User: This nanobody is modelled against a helical surface on the ABM domain-containing protein from Candidatus Marinimicrobia. I'd like to learn which mutations help it there. These are the starting sequences, each numbered straight along its chain.
Target: MIESIDEYVIKPEYRARFELTFGPGGAWDHMFSRCEGYRGTTVLRDTETPERFLVVNLWDSVEHRDKALKKHEEALSHVRTDLNAWTESEMYQGVFTVLVKAIVRPRHFGRQSSKERRY
Starting binder: QVQLVESGGGLVQAGGSLRLSCAASGITVDDASMAWYRQDPGKQRALVARIFFLGVIKYDDSVKGRFTISRDNAKNTVHLQMNSLKPEDTAVYYCNAYDIETGEHYWGQGTQVTVSS

Folding the sequences together gives this model.
């Protein structure tokens, strides 16, 4: 299982559009939600630098990610053209193997089922 | 079924203006990457202007400052305002829609623009 991490610094007037692009029903969702090995997208905004975002995509493998990117190559080029115009600075890009996830739950969260799935 | 219908072409003198319109059905212009292309006899279609899915606009260098692409979401229509027309702008102009979801391109039948000197 891998995560891809892409950094964006988004011009103020485009931040709402940026968030919609990666949200449910957005362009990213439409391209990838049915691709084999796609597990989802998390959009993060820097708490101290509100113009800075990370887009984190979860895939079963690099091979699944590469197949999906190739399948949607032209559509991605259109979305990336919009994203590039919205971006103020250089973007970090990296692909990582997921080694460990550790999750801590508060003791007093009210009545939750013992079968409740986290996240 | 997607259909694109161009209108607004015709004969105009150099320095004049035309407004091309592309009425879409079966696709929402706000959900697509919309463009105008031109075709000269014996040549491939060449991009004139594009309004990308999320609103970025790009023009061919030869038309920058003279042509303006826009969307009218209420009428599901795309326009090309053509000002300061030159004889070299003479061509058949085609509307193109690229559906980001399906990866399909759709084309209109074209509208003739003729600019006389």
């Amino acid at each position: 299982m891998i995560e891809s991490i892409d950094e964006y610094v988004i011009k103020p007037e485009y931040r709402a559009r940026f968030e919609l692009t990666f949200g449910p029903g957005g362009a990213w969702d439409h391209m990838f939600s049915r691709c084999e090995g796609y597990r989802g997208t998390t959009v993060l905004r820097d708490t101290e630098t509100p113009e800075r975002f990370l887009v984190v995509n979860l895939w079963d493998s690099v091979e699944h990610r590469d197949k999906a990117l190739k399948k949607h190559e032209e559509a991605l080029s259109h979305v990336r053209t919009d994203l590039n115009a919205w971006t103020e600075s250089e973007m970090y890009q990296g692909v990582f193997t997921v080694l460990v996830k550790a999750i801590v739950r508060p003791r007093h969260f009210g009545r939750q089922s013992s079968k409740e799935r986290r996240y | 079924q997607v259909q694109l219908v161009e209108s607004g072409g015709g004969l105009v003198q150099a320095g004049g203006s035309l407004r091309l319109s592309c009425a879409a059905s079966g696709i929402t212009v706000d959900d697509a990457s919309m463009a105008w292309y031109r075709q000269d006899p014996g040549k491939q279609r060449a991009l004139v202007a594009r309004i990308f899915f999320l609103g970025v606009i790009k023009y061919d260098d030869s038309v920058k400052g003279r042509f303006t692409i826009s969307r009218d979401n209420a009428k599901n229509t795309v326009h090309l305002q053509m000002n300061s027309l030159k004889p070299e702008d003479t061509a058949v102009y085609y509307c193109n829609a690229y559906d980001i979801e399906t990866g399909e391109h759709y084309w209109g039948q074209g509208t003739q623009v003729t600019v006389s000197s």
What does the covered surface look like?

Reply: It is mixed. The target offers three histidines (H30, H72, H78), acidic E74 and D82, basic R17 and K71, and less polar spots such as A27, M31, A75, V79, A85 and W86. The binder's CDR2 loop lies mostly over H78, T81 and D82, while its CDR3 covers E74, A75, H78 and the area near H30. Both the structures and the direction of every binding change are computed predictions, with no measurement behind them.

User: Let's begin in CDR2 with F52Y. The binder's F52 rests against the target's H78 and T81. What does adding a hydroxyl to that ring do?

Reply: Very little: the design draws level with the starting one in the prediction, so the starting binder remains the working design. Y52 rests against the same H78 and T81. The likely reason is that the aromatic ring does most of the work here, and both residues have one.

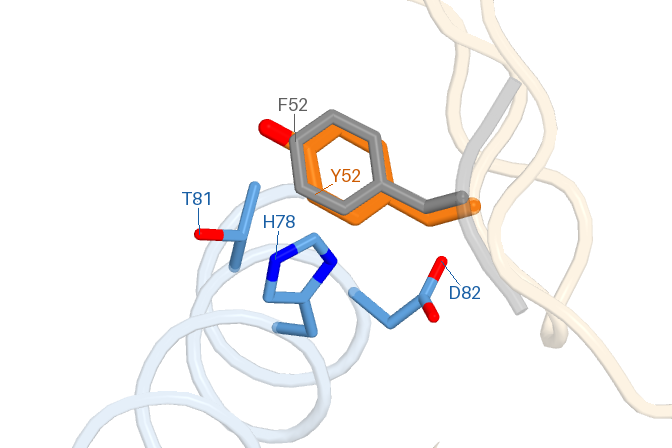
The F52Y mutation in the binder, old side chain in gray and new one in orange, beside target residues H78, T81 and D82 in blue. In every panel, a dashed line is a polar contact in that particular model; the description keeps to bonds found in a majority of the models.

User: Next is a pair, V56A+Y98P. In CDR2, V56 bonds to the target's D82 through its backbone and touches D82 and A85. In CDR3, Y98 lies against E74, A75 and H78, and its side chain hydrogen-bonds to the backbone of A75. How does the pair fare?

Reply: It underperforms the working design in silico by a wide margin, and the starting binder stays. The model can't settle on a placement for this variant, so there are no new contacts to read. Proline has no aromatic ring to cover E74, A75 and H78, which may be part of the problem, but the two mutations can't be separated here.

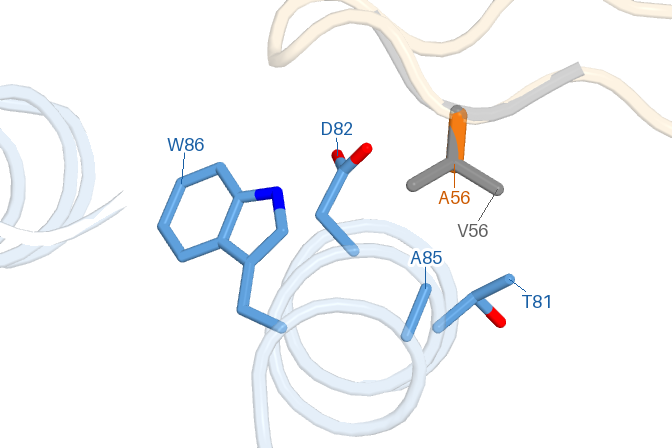
V56A, from the V56A+Y98P design, laid onto the earlier pose near target residues T81, D82, A85 and W86.

User: Now D30S+G103N. D30 is in CDR1 and G103 in CDR3, and neither has a steady contact with the target. Does the pair change anything?

Reply: Not noticeably. The two designs are predicted to bind about equally well, and the starting binder is kept. S30 still finds no steady partner, and N103 only grazes the target's K71 and A75. Elsewhere, the binder's F53 gains contact with H78 and V79, and I100 with A27. Such a light touch from N103 probably adds little.

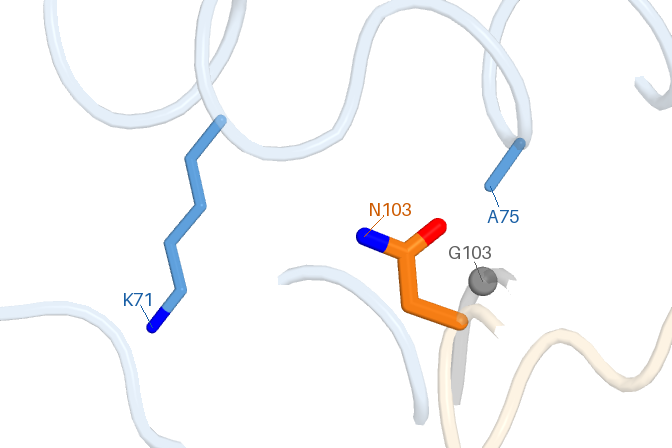
G103N, from the D30S+G103N design, near target residues K71 and A75.

User: Y98H tests the CDR3 tyrosine alone. Y98 still covers E74, A75 and H78 and bonds to the backbone of A75. Histidine is also a ring, so is it a fair substitute?

Reply: Not according to the prediction, where this design comes out far behind and is not carried forward. Once more the model gives no reliable placement, so H98's contacts are unknown. Histidine's ring is smaller and more polar than tyrosine's, and it may cover this patch of the target less well.

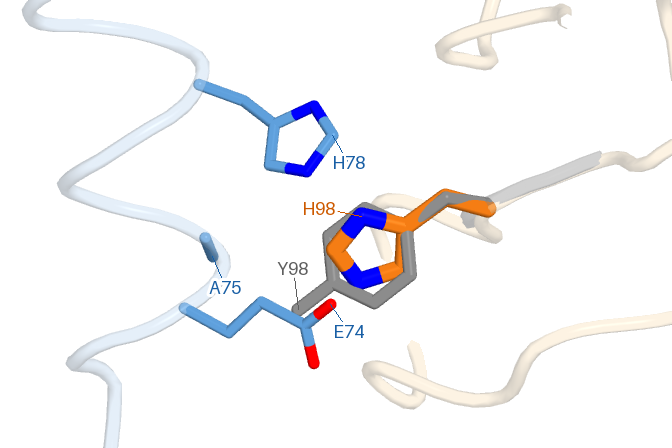
The Y98H mutation laid onto the earlier pose, near target residues E74, A75 and H78.

User: Then G55K, in CDR2. G55 has no side chain, but its backbone hydrogen-bonds to the target's D82. Might a positive charge help beside that acid?

Reply: The charge argument sounds good, yet the variant is predicted to bind much more weakly, and the working design is unchanged. No dependable placement comes out of the model, so a K55 contact with D82 can't be claimed. A long side chain may simply be too bulky where glycine sat close to the target.

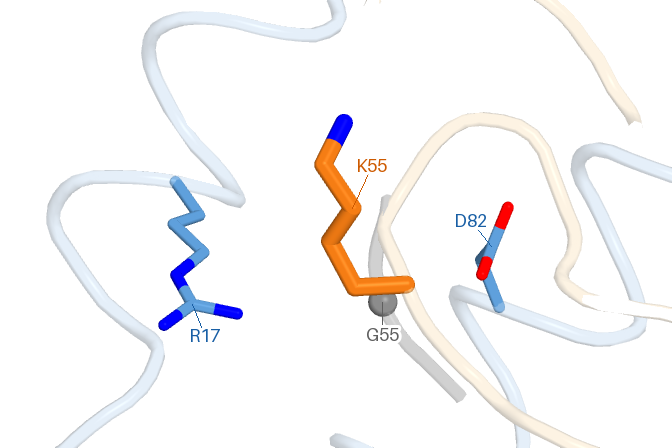
The G55K mutation near target residues R17 and D82.

User: Another pair: F53M+Y98D. F53, in CDR2, touches the target's A27, and Y98 has the E74, A75 and H78 contacts we've discussed. What happens?

Reply: The pair falls far behind the working design in the prediction, so it is dropped. Neither new residue can be placed with confidence. Aspartate would bring a negative charge to the neighborhood of the target's E74, also negative, and that repulsion is a plausible cause. F53M could contribute too.

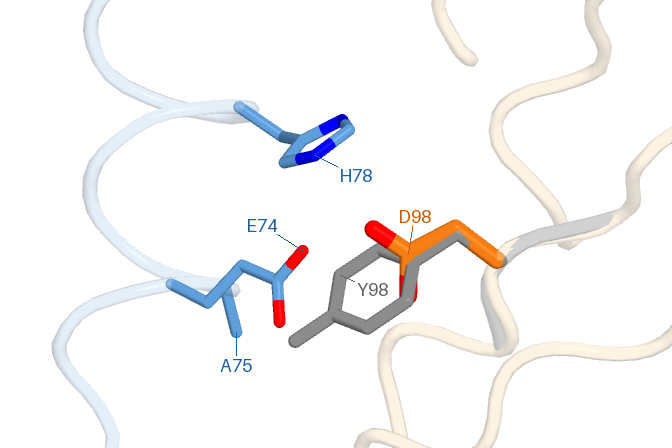
Y98D, from the F53M+Y98D design, laid onto the earlier pose near target residues E74, A75 and H78.

User: What about L54G+Y98F? L54, in CDR2, bonds through its backbone to the target's R17 and D82, and its side chain lies against D82 and W86. At Y98, the change removes only the hydroxyl, which bonds to the backbone of A75.

Reply: This design outperforms the starting binder in silico by a wide margin, so both mutations are carried forward. G54 keeps its backbone bond to D82 but not the one to R17, and F98 still covers E74, A75 and H78 without the bond to A75. On paper that is fewer contacts, so the contacts don't explain the gain. Nor can it be assigned to either mutation.

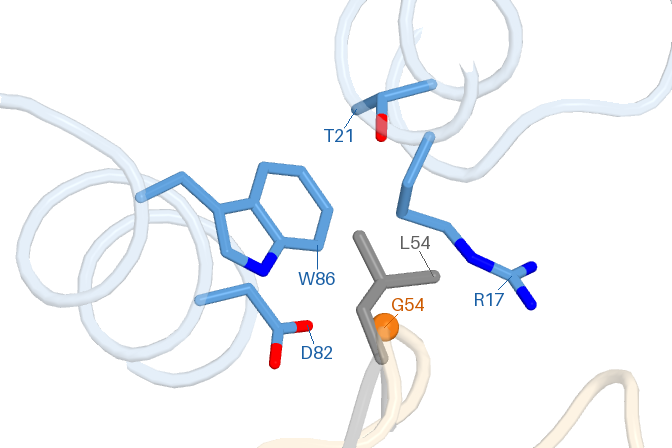
L54G, from the L54G+Y98F design, near target residues R17, T21, D82 and W86.

User: Starting from that working design, take F98Y+H105S. F98 covers E74, A75 and H78. H105, also in CDR3, hydrogen-bonds to the target's E74 and rests against it. Does bringing back the tyrosine pay?

Reply: In this combination, no: it comes out behind in the prediction, and the working design keeps F98 and H105. Y98 regains its bond to the backbone of A75, while S105 has no steady contact with the target. I100 also gains contact with H78, and the binder's R71 ends up near the target's R17, a like charge. Losing the histidine's bond to E74 is a likely cost, though the pair hides each mutation's share.

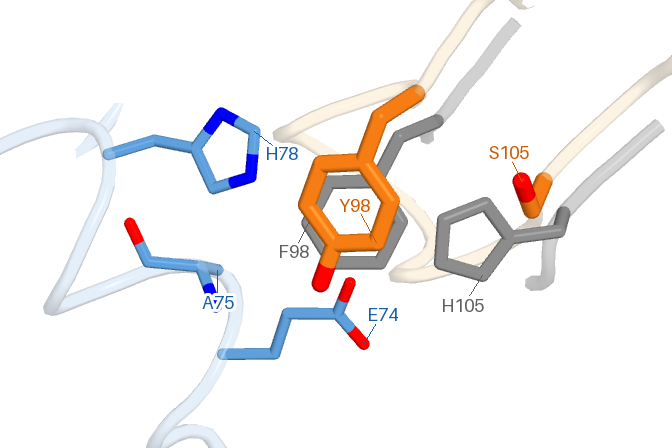
The F98Y+H105S mutations near target residues E74, A75 and H78.

User: Back to CDR2 with F53Y+G54S. F53 now touches the target's G26 and A27, and G54 bonds to D82 through its backbone. Do two added hydroxyls help?

Reply: The pair is predicted to bind more weakly, so neither mutation is kept. Y53 swings over to R17, D82 and W86, and S54 adds a side-chain bond to D82 while touching D82 and W86. I100 picks up H78 as well. Meanwhile V56 loses its backbone bond to D82 and its contact there, which may offset the gains.

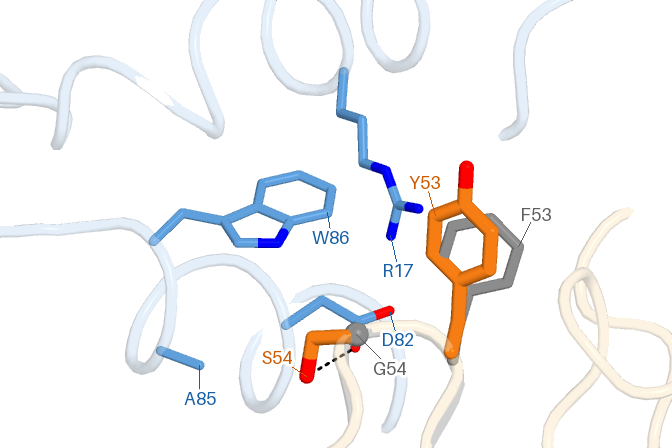
The F53Y+G54S mutations in the new pose, with the old binder laid onto it, near target residues R17, D82, A85 and W86.

User: G54F changes that glycine alone. Its backbone bonds to D82, and the target's W86 is close by. Would a large ring find a home there?

Reply: It finds neighbors, but the design underperforms in silico, and G54 stays. F54 lies against the target's R17, T21, D82 and W86 and keeps the backbone bond to D82. More contact, then, without a better prediction. A bulky nonpolar ring may be a poor match for the charges on R17 and D82.

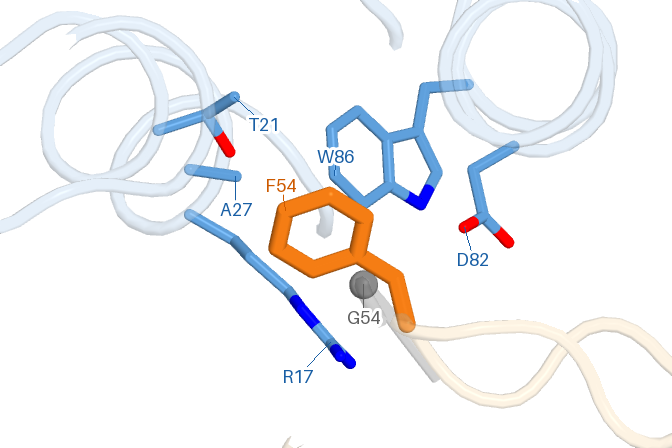
The G54F mutation near target residues R17, T21, A27, D82 and W86.

User: Now R50G. R50, at the start of CDR2, rests against the target's H78. How much depends on that side chain?

Reply: A great deal, it seems: the variant comes out far behind in the prediction, and R50 is retained. The model no longer places the binder reliably. Glycine has no side chain to lay against H78, which is the simplest explanation.

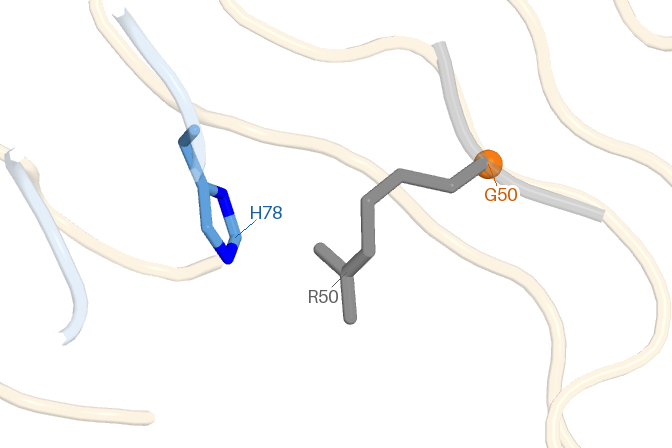
The R50G mutation laid onto the earlier pose, near target residue H78.

User: R50H+V56F gives that position a ring and enlarges V56. R50 touches H78, while V56 bonds to D82 through its backbone and touches D82 and A85. What is the verdict?

Reply: The pair is predicted to bind more weakly, though the drop is smaller than with R50G. The working design stands. H50 has only a faint contact with H78, and F56 keeps the backbone bond to D82 but now lies against T81 and A85. Histidine's shorter reach may weaken the H78 contact, but V56F could be just as responsible.

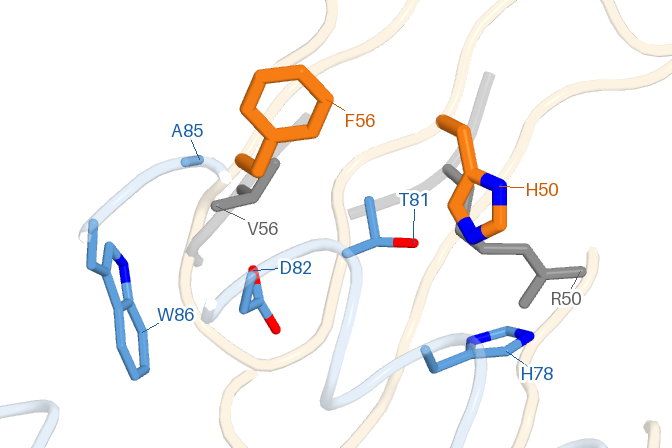
The R50H+V56F mutations near target residues H78, T81, D82, A85 and W86.

User: And R50L+F52R? R50 touches H78, and F52 rests against H78 and T81. The pair removes one positive charge and adds another close by.

Reply: That exchange falls far short of the working design in the prediction, so it is discarded. The placement is unreliable, leaving no new contacts to describe. F52R gives up the aromatic ring that F52Y preserved, which may matter, but R50L is an equally open suspect.

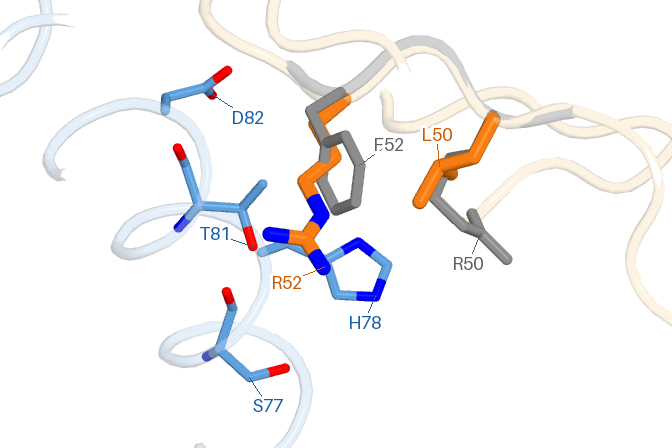
The R50L+F52R mutations laid onto the earlier pose, near target residues S77, H78, T81 and D82.

User: V56L is a modest step in size. V56 has its backbone bond to D82 and touches D82 and A85. Can one extra carbon matter?

Reply: In the prediction it matters a lot: the design is expected to bind much more weakly, and V56 remains. L56 keeps the backbone bond to D82, but its side chain touches T81 and A85 instead of D82 and A85. The shift looks small for so large a drop. Perhaps the spot is too tight for a larger side chain.

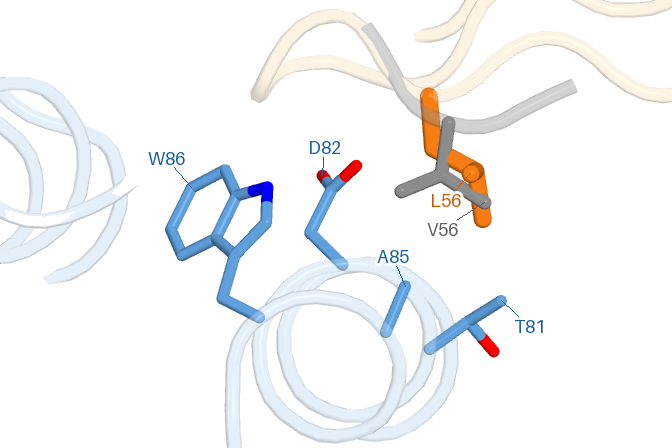
The V56L mutation near target residues T81, D82, A85 and W86.

User: Let's return to CDR3 with G103E. G103 makes no steady contact, but the target's K71 and H72 are nearby. What does a negative charge do there?

Reply: It puts the design ahead in the prediction, by a clear margin, and G103E joins the working design. E103 hydrogen-bonds to the target's H72 and rests against H72 and A75. Around it, F53 trades A27 for H78, and I100 gains A27 and H30. An acidic side chain plausibly suits this basic corner, and here a single mutation accounts for the gain.

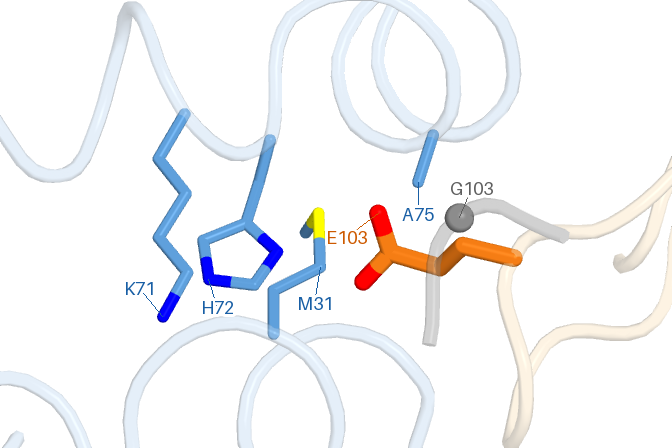
The G103E mutation near target residues M31, K71, H72 and A75.

User: With E103 in place, G54F can be tried again. G54's backbone now bonds to both R17 and D82. Does the new setting change the answer?

Reply: It doesn't rescue the phenylalanine. This time the variant underperforms in silico by a wide margin, and G54 stays. F54 keeps both backbone bonds and lies against R17, D82 and W86, while I100 gains A75. The visible contacts don't account for the loss, though the mismatch between a nonpolar ring and charged neighbors remains a possible reason.

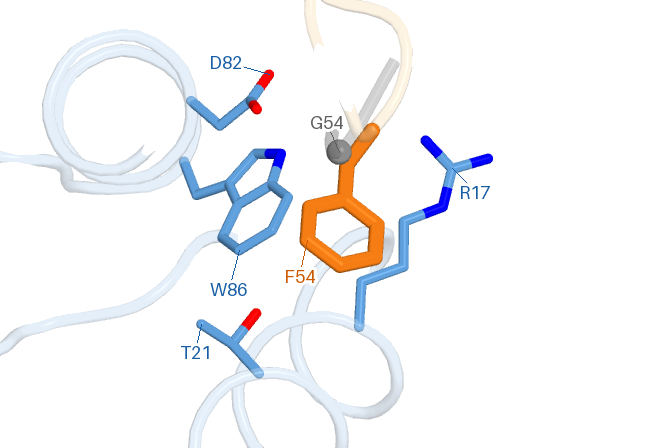
The G54F mutation in the design carrying E103, near target residues R17, T21, D82 and W86.

User: Then V56M+F98K. V56 has its D82 and A85 contacts, and F98 covers E74, A75 and H78. Could lysine pair with that glutamate?

Reply: The model shows no such pairing, and the design is predicted to bind far more weakly, so it is not adopted. The binder takes up a different pose: M56 touches the target's V62 and V95, and K98 merely skims E63. Losing the ring at 98 may help explain the shift, but V56M changed at the same time.

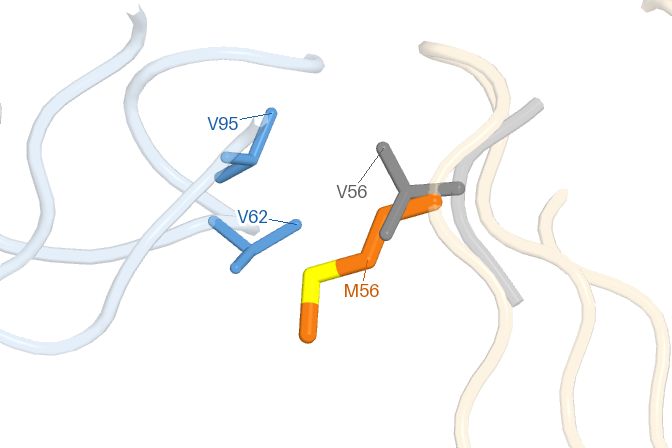
V56M, from the V56M+F98K design, in the new pose with the old binder laid onto it, near target residues V62 and V95.

User: Which design is best overall, then?

Reply: The one carrying L54G+Y98F+G103E, which comes out far ahead of the starting binder in the prediction.
Best design: QVQLVESGGGLVQAGGSLRLSCAASGITVDDASMAWYRQDPGKQRALVARIFFGGVIKYDDSVKGRFTISRDNAKNTVHLQMNSLKPEDTAVYYCNAFDIETEEHYWGQGTQVTVSS

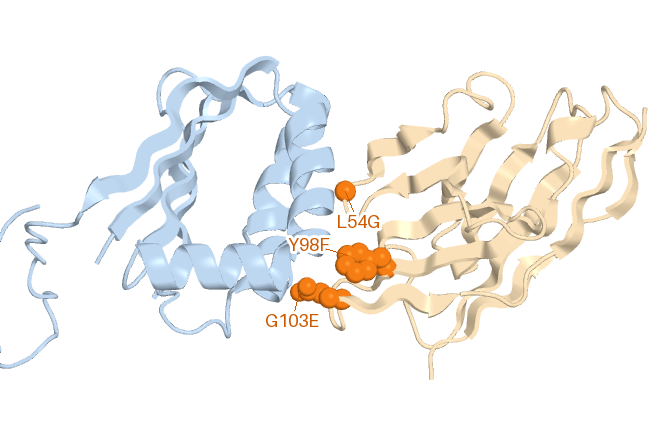
The whole complex, target in pale blue and binder in pale orange, with the side chains that differ from the start shown as orange spheres.

User: So what does this target want from a binder?

Reply: The predictions favor a large, mostly nonpolar ring at 98, over the target's E74, A75 and H78. Phenylalanine is in the best design and tyrosine in the start, while histidine alone fails badly, as do the pairs containing proline, aspartate or lysine.

Along CDR2, they favor arginine at 50 against H78, and an aromatic residue at 52 over H78 and T81. Valine suits 56, beside D82 and A85: leucine alone does much worse, and alanine, phenylalanine and methionine all lose in pairs. Glycine looks best at 54 and 55, where backbone bonds reach D82. Phenylalanine at 54 loses twice, and lysine at 55 loses heavily. F53 is worth keeping, though its replacements were only tried in pairs.

In CDR3, an acid at 103 suits H72, and H105 appears useful for its bond to E74, though that too rests on a pair. S33, K58, I100 and E101 also touch the target but were never varied, so their importance is untested.

What to avoid is bulk at 54 through 56, loss of the ring at 98, and negative charge beside E74. Extra contacts alone are no guide: G54F gained them and still fell behind in the prediction.